Target, an HTH AsnC-type domain-containing protein: MGEMDATDRQLVTLLQQDSRLPNAQLAEKLNISASACWRRVKALEQTGVIKRYAAIVEPKAMGLRFEAMVHVHLTRHDASALASFISAIQSRKEVTECFATTGQADYHLRVLCRDIEAYNAFLESFLFLHPAVNSATTNVILRQIKANAPITG

Starting minibinder: GNAELKASYEAQGEIVKGDLTLDQVKQMLRNFVVKNYKAMTPEVKAAYRDLLKAMAEKALRLDAQ

Modelled complex:
């Protein structure tokens, strides 16, 4: 797979800013034909440069007012603990992101709940009951300073 | 044990009611690591829930000022 050319980079930039732009407007902004623009967008989708299109939703508008980053240490060398924990994480809608990292903790979860009571219920029903979880620390998210910034290359 | 843990959570709960800075609440939350939750009695679990709620609400309120 070769690198994107300048036109593809501009197309990706425009789509990250507003993916609702009609193909004709994209083509005009890039000074290419509508058919060339369409083929380039399709290629970006087919190669996976554009992963998917989705709306970004304001959590408070959905009644979700409590966010936390949960830092989780797992029990070391549990034979099936990792797979079980990852599967459980993937099934919980409260967990919007999960990262395996180096450093002080093994996993970092972004958790979004209606309120602190729902968050406590989430901890008690999932993280604190899971046999692989050694310990967990709650970092309350006070403000989201930056999110969903365009990816530039 | 459970009795010591409950007393610790309740003592921290009283501290949270006081005149704290945001940095002090952040430090309390940083130190609030939960291990061995399943061994806690219902009374200790309740104290844990109350403390986390108090600290989280305090931090959110202080940050909003």
């Amino acid at each position: 797979m070769g690198e994107m050319d300048a036109t593809d980079r501009q197309l990706v930039t425009l789509l990250q800013q507003d993916s609702r732009l009609p193909n004709a407007q994209l083509a005009e902004k890039l000074n290419i034909s509508a058919s060339a623009c369409w083929r380039r967008v399709k290629a970006l989708e087919q190669t996976g440069v554009i992963k998917r299109y989705a709306a970004i939703v304001e959590p408070k508008a959905m009644g979700l007012r409590f966010e936390a980053m949960v830092h989780v240490h797992l029990t070391r060398h549990d034979a099936s603990a990792l797979a079980s924990f990852i599967s459980a994480i993937q099934s919980r809608k409260e967990v919007t992101e999960c990262f395996a990292t180096t450093g002080q903790a093994d996993y970092h979860l972004r958790v979004l709940c209606r309120d602190i009571e729902a968050y406590n219920a989430f901890l008690e029903s999932f993280l604190f009951l899971h046999p692989a979880v050694n310990s967990a620390t709650t970092n309350v998210i006070l403000r989201q300073i930056k999110a969903n910034a365009p990816i530039t290359g | 044990g459970n009795a010591e843990l409950k007393a610790s959570y309740e003592a921290q709960g009283e501290i949270v009611k006081g005149d704290l800075t945001l940095d002090q609440v952040k430090q309390m939350l940083r130190n609030f690591v939960v291990k061995n939750y399943k061994a806690m009695t219902p009374e200790v679990k309740a104290a844990y829930r109350d403390l986390l709620k108090a600290m989280a609400e305090k931090a959110l309120r202080l940050d909003a000022q």

The target's site combined a helical face (Ile116 to Leu129), strands carrying Phe66, Thr137, Thr138 and Val140, and a loop bearing Leu142 and Arg143. The 65-residue binder met it mainly through its third helix and the preceding loop. Every replacement below was in the binder, and every contact partner belongs to the target. All structures and binding effects were computed, not measured.

For Arg30→His/Leu52→Ser/Leu60→Trp, the predicted binding verdict was a worsening. No reliable pose emerged. Arg30 had only grazed the target, but two third-helix leucines had packed against it: Leu52 on Ile116, Tyr119 and Thr138, and Leu60 on Phe66, Val140 and Leu142. Serine may have left a gap, or tryptophan may have been too bulky.

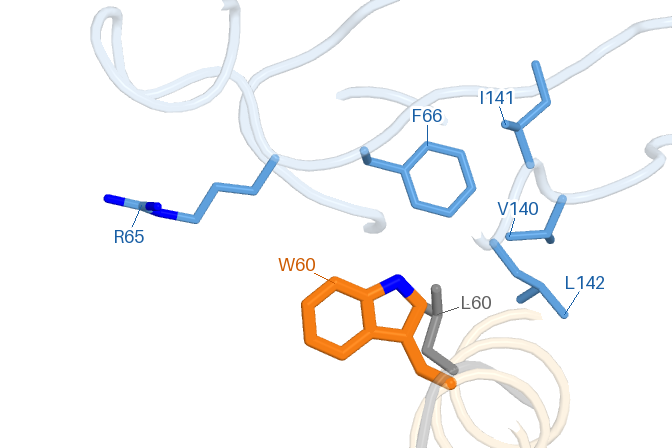
Leu60→Trp near target Phe66, Val140 and Leu142, with the old side chain gray, the new one orange and target residues blue. These views use one predicted model apiece and draw its polar contacts as dashes; a bond that most other predictions lack is treated as absent in the text.

According to the structural model, Leu52→Tyr/Asp63→Ala sharply decreased binding. The mutant could not be placed with confidence. Tyrosine may have crowded the space leucine had filled, while alanine could not keep Asp63's salt bridge to Arg143.

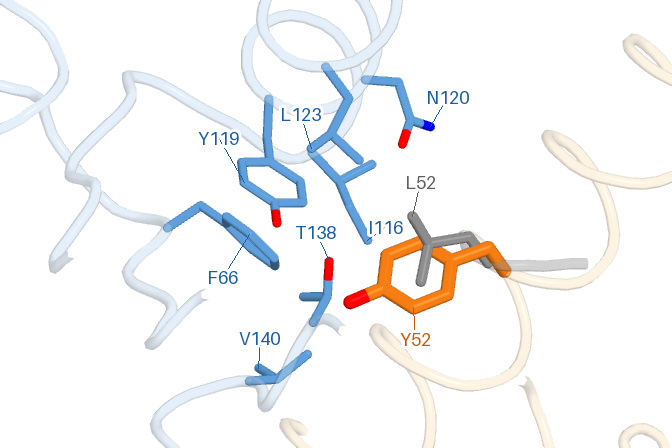
Leu52→Tyr near target Ile116, Tyr119 and Thr138.

The Tyr37→Trp/Leu52→Val/Lys53→Asp change was predicted to hurt binding badly. Its pose was uncertain, leaving several suspects. Tryptophan lacked the hydroxyl of loop residue Tyr37, which had hydrogen-bonded to Glu124, and valine was shorter than leucine. Aspartate also put a like charge where Lys53 had paired with Glu117.

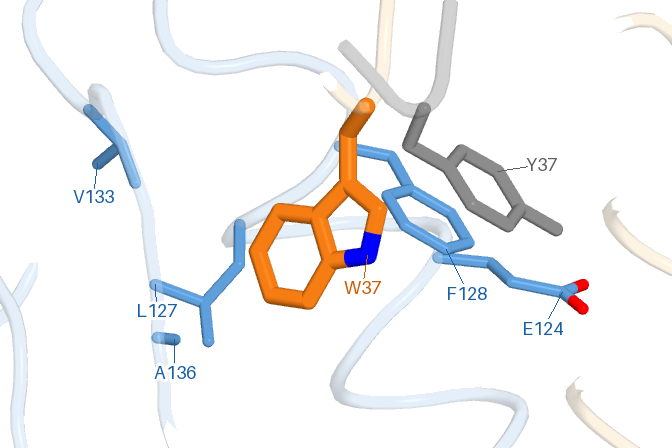
Tyr37→Trp near target Glu124 and Phe128.

With Val33→Thr/Asp63→Glu, predicted binding improved. Val33, in the loop, had merely brushed the target strand, whereas threonine, similar in shape but bearing a hydroxyl, hydrogen-bonded to Thr137. The longer Glu63 kept the salt bridge to Arg143 and the packing on Leu142. The new hydrogen bond was a plausible cause, although neither replacement was tried alone. This mutant became the parent.

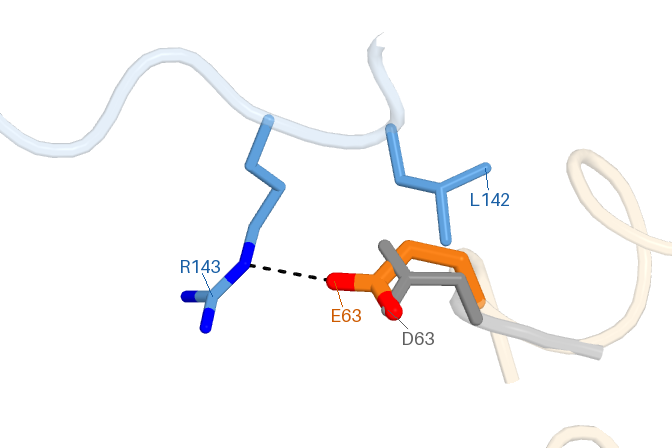
Asp63→Glu beside target Leu142 and Arg143.

In the model, Phe32→Tyr/Arg49→Lys left binding essentially unaffected. Either ring at loop position 32 made only glancing contact around Thr137 and Thr138. Lysine, long and positive like arginine, preserved both the packing on Asn120 and the salt bridge to Glu124. The parent was kept.

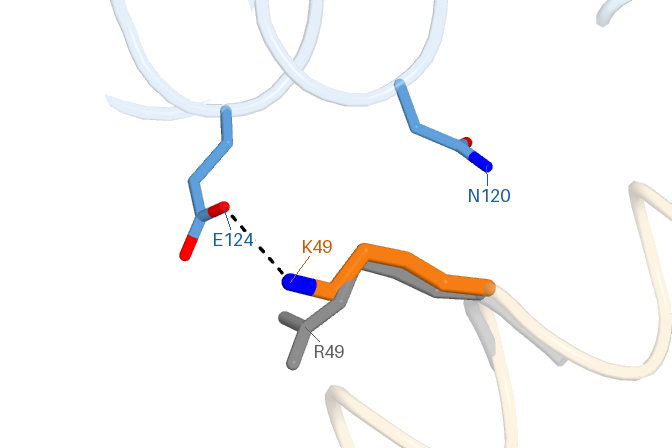
Arg49→Lys beside target Asn120 and Glu124.

The Tyr48→Phe/Arg49→Ala change was computed to be about neutral for binding. In the third helix, Phe48 retained tyrosine's packing on Phe128 and added Leu123. Ala49 gave up the Glu124 salt bridge but made a backbone hydrogen bond to Asn120. Either that bridge mattered little or the new contacts offset its loss. Neither replacement was carried forward.

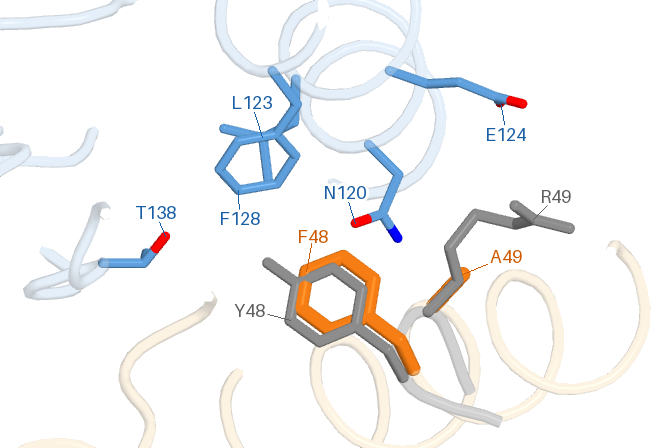
Tyr48→Phe/Arg49→Ala near target Asn120, Leu123, Glu124 and Phe128.

For Gly18→Gln/Leu29→Phe, predicted binding held steady. Loop position 18 had no lasting target contact before or after. In the second helix, phenylalanine packed on Val140, which Leu29 had only skimmed, but this brought no evident gain and the parent stayed.

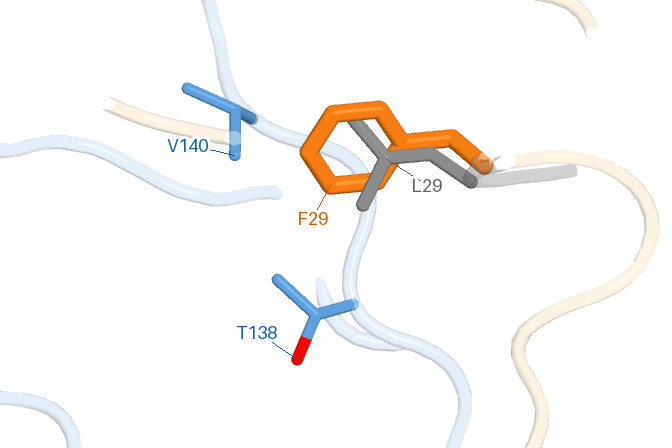
Leu29→Phe near target Thr138 and Val140.

The model indicated that Leu22→His/Leu52→Gln/Ala56→Thr greatly decreased binding. It gave no dependable pose. Leu22, in the second helix, had rested on Leu142, and Ala56 on Phe66. These positions and Leu52 all became more polar, and burying polar groups against nonpolar surfaces was probably costly.

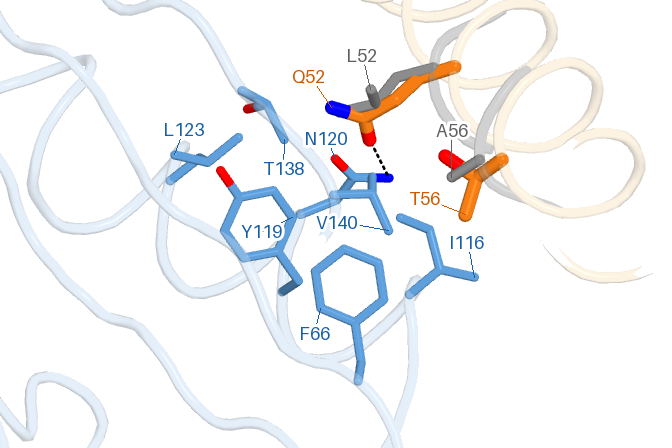
Leu52→Gln/Ala56→Thr near target Phe66, Ile116 and Tyr119.

The Lys26→His/Lys53→His change was expected to hurt binding severely. No convincing complex formed in the model. Lys26, in the second helix, had hardly reached Leu142, whereas Lys53 had lain against Ile116 and paired with Glu117. Histidine, shorter and mostly uncharged, may have preserved neither of Lys53's interactions.

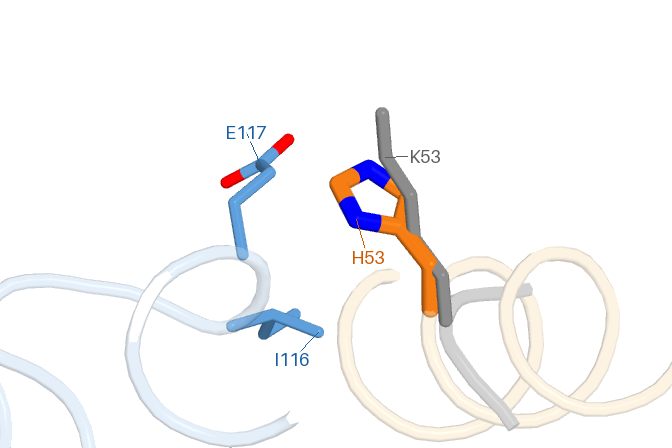
Lys53→His beside target Ile116 and Glu117.

With Leu29→Ala/Arg49→Ala, predicted binding worsened. Ala29 lost leucine's light contact with the strand, and Ala49 lost the Glu124 bridge and scarcely met Asn120. Elsewhere, Ala56 came off Phe66 while Ala59 gained contact with Leu142. Since Ala49 had been tolerated alongside Phe48, either trimming Leu29 unsettled the binder or Phe48 had been compensating.

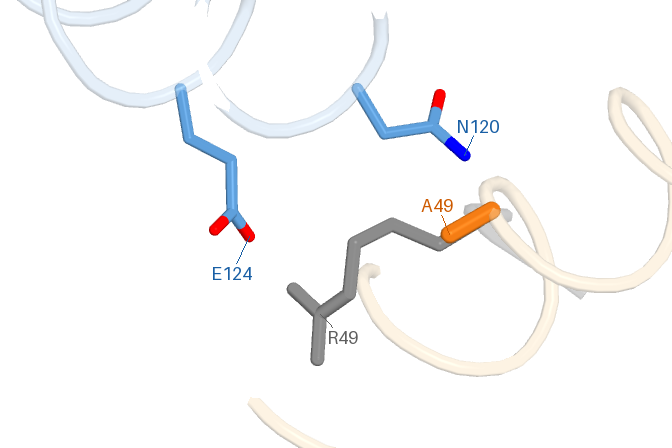
Arg49→Ala beside target Asn120 and Glu124.

According to the model, Lys26→Glu/Leu52→Ser/Glu63→Pro strongly decreased binding. The pose was unreliable. Besides the charge reversal at peripheral position 26, serine again removed Leu52's nonpolar bulk. Proline could not pair with Arg143 and may have disturbed the end of the helix.

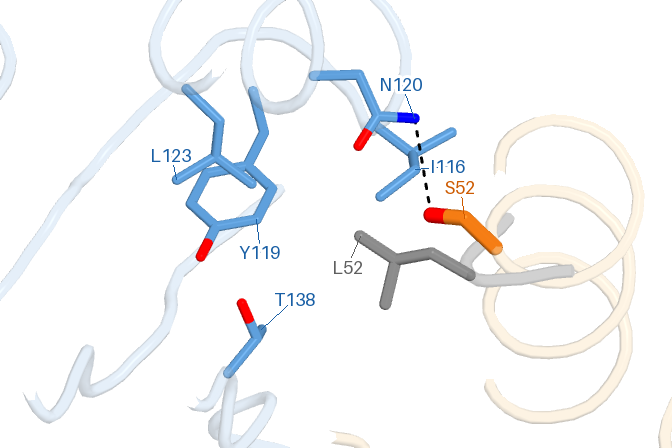
Leu52→Ser near target Ile116, Tyr119 and Thr138.

The Leu22→Phe/Leu52→Arg/Glu57→Pro change was predicted to do great harm to binding. The binder had no well-defined placement. Phenylalanine enlarged the side chain facing Leu142, and arginine brought a charge into Leu52's largely nonpolar surroundings. Proline removed an acid that had started out near Glu117, but probably disrupted the third helix.

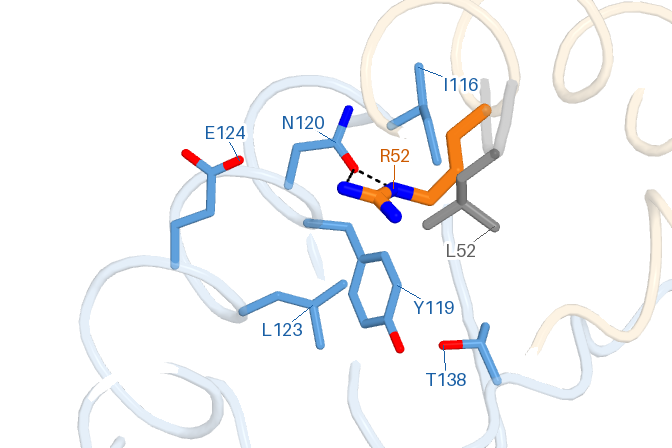
Leu52→Arg near target Ile116, Tyr119 and Leu123.

For Lys38→Arg/Leu60→Glu, the predicted verdict was much weaker binding. No trustworthy pose was found. The first replacement was conservative, at a loop position only lightly touching Phe128 and Pro131. The second seemed the likelier cause, because it put a carboxylate where leucine had nestled among Phe66, Val140 and Leu142.

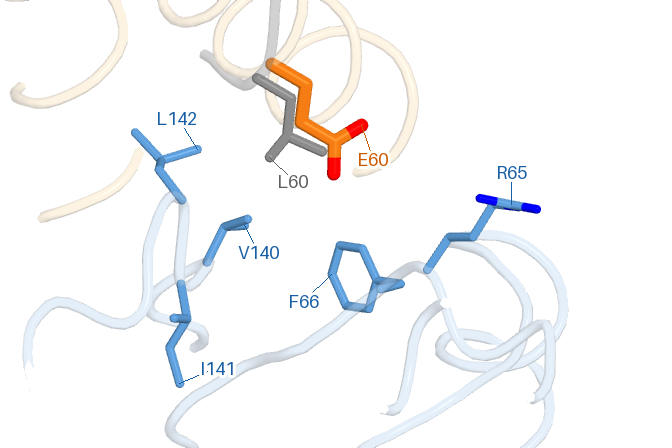
Leu60→Glu near target Phe66, Val140 and Leu142.

In the structural model, Phe32→Trp/Arg49→Lys/Glu63→Gln decreased binding. Trp32 gained a backbone hydrogen bond to Thr138, Lys49 kept the Glu124 bridge and added a backbone hydrogen bond to Asn120, and Lys26 settled on Leu142. However, neutral Gln63 lost the Arg143 bridge, while Leu52 left Thr138, Ala56 left Phe66 and Leu60 left Val140. Lys49 had been tolerated earlier, so suspicion fell on the bulky tryptophan or the missing charge.

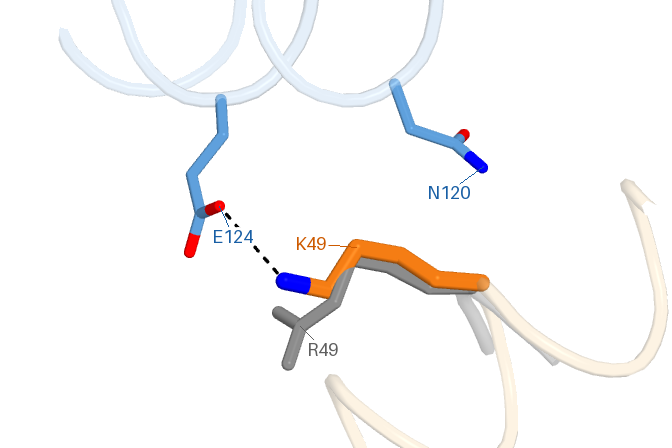
Arg49→Lys near target Asn120 and Glu124.

The Asn36→Gly/Tyr48→Arg/Lys53→Phe change was predicted to help binding greatly. Arg48 still packed on Phe128, as tyrosine had, but also hydrogen-bonded to Asn120 and formed a salt bridge with Glu124, which Arg49 relinquished. Phe53 traded the Glu117 bridge for broader packing across Ile116, Glu117 and Asn120, suggesting that covering this surface could substitute for charge pairing. Loop position 36 still only grazed Asn134, and Tyr37 gained contact with Leu129. Credit could not be divided among the replacements, and all were carried into the new parent.

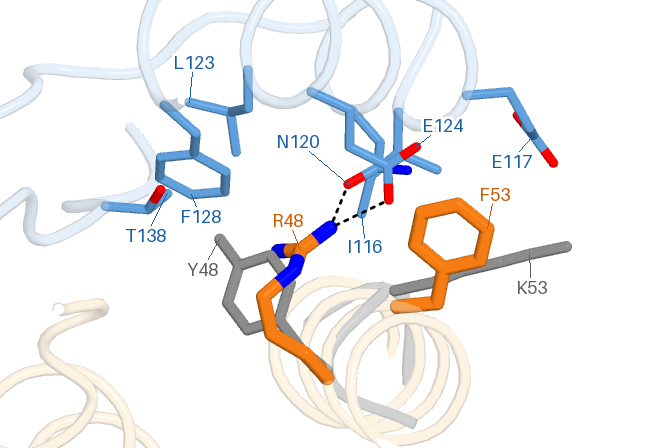
Tyr48→Arg/Lys53→Phe near target Ile116, Glu117, Asn120, Glu124 and Phe128.

With Lys6→Glu/Glu10→Lys/Asp50→Glu, predicted binding remained about the same. Positions 6 and 10 in the first helix and 50 in the third made no steady target contact with either side chain, which probably explained the tolerance. The parent was retained.

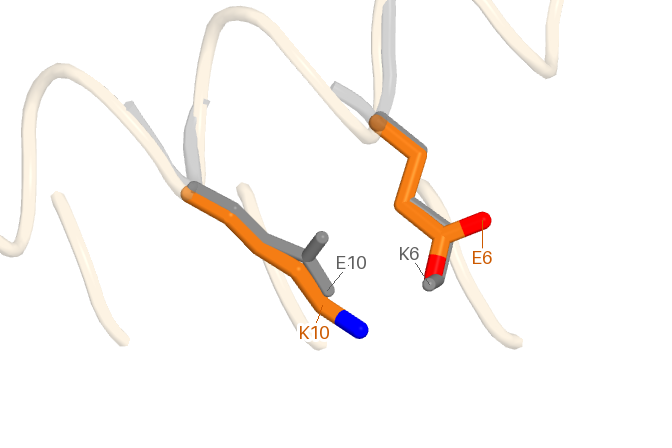
Lys6→Glu/Glu10→Lys, with no target residue close enough to be drawn.

According to the model, Arg48→Trp/Ala59→Ser decreased binding steeply. The mutant lacked a credible pose. Ala59 had only brushed Leu142, making position 48 the stronger suspect. Tryptophan could not reproduce arginine's salt bridge to Glu124 and, being larger than the rings tolerated there earlier, may also have fitted poorly.

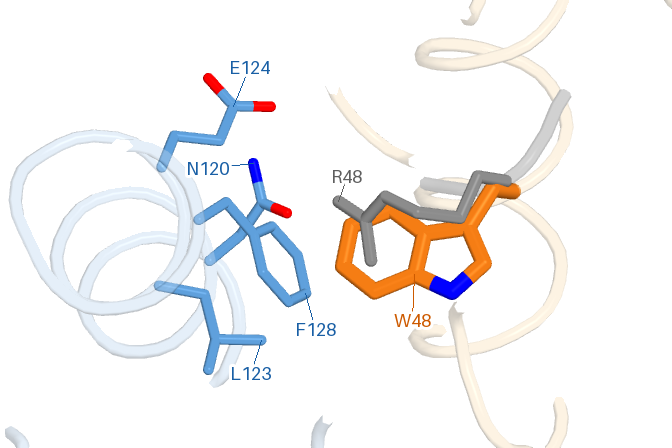
Arg48→Trp near target Asn120, Leu123, Glu124 and Phe128.

The best design carried Val33→Thr/Asn36→Gly/Tyr48→Arg/Lys53→Phe/Asp63→Glu. It had a confidently modelled interface and was predicted to bind far better than the starting binder.

Final sequence: GNAELKASYEAQGEIVKGDLTLDQVKQMLRNFTVKGYKAMTPEVKAARRDLLFAMAEKALRLEAQ

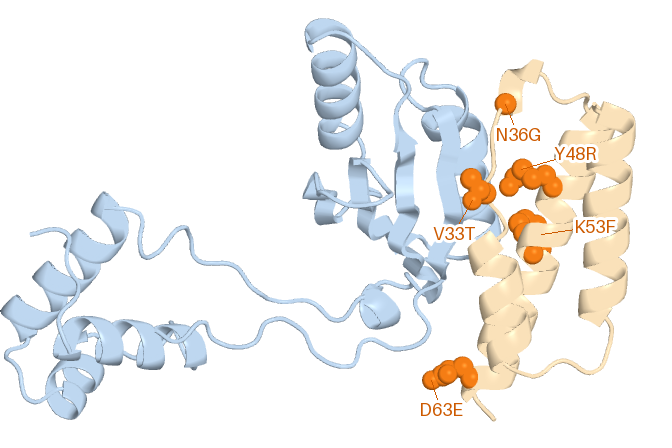
The whole final complex, with the target pale blue, the binder pale orange and side chains that differ from the start shown as orange spheres.

For this target, the predictions favored a nonpolar face on the binder's third helix: Leu52 against Tyr119 and Thr138, Phe53 over Ile116, a small Ala56 at Phe66, and Leu60 among Phe66, Val140 and Leu142, with the second helix's Leu22 also on Leu142. Around that face they favored matched polar partners: Arg48 reaching Asn120 and Glu124 while lying on Phe128, an acid at 63 for Arg143, and a hydroxyl at 33 for Thr137. The loop also kept Val34's backbone hydrogen bond to Ala136 and Tyr37's hydrogen bond to Glu124. Position 49 and residues away from the target were more forgiving.

The predictions disfavored replacing Leu52 or Leu60, placing tryptophan at 48, aspartate or histidine at 53, or proline in the third helix, and removing the charge at 63. Because replacements always came in combination, these preferences were inferred from patterns across mutants.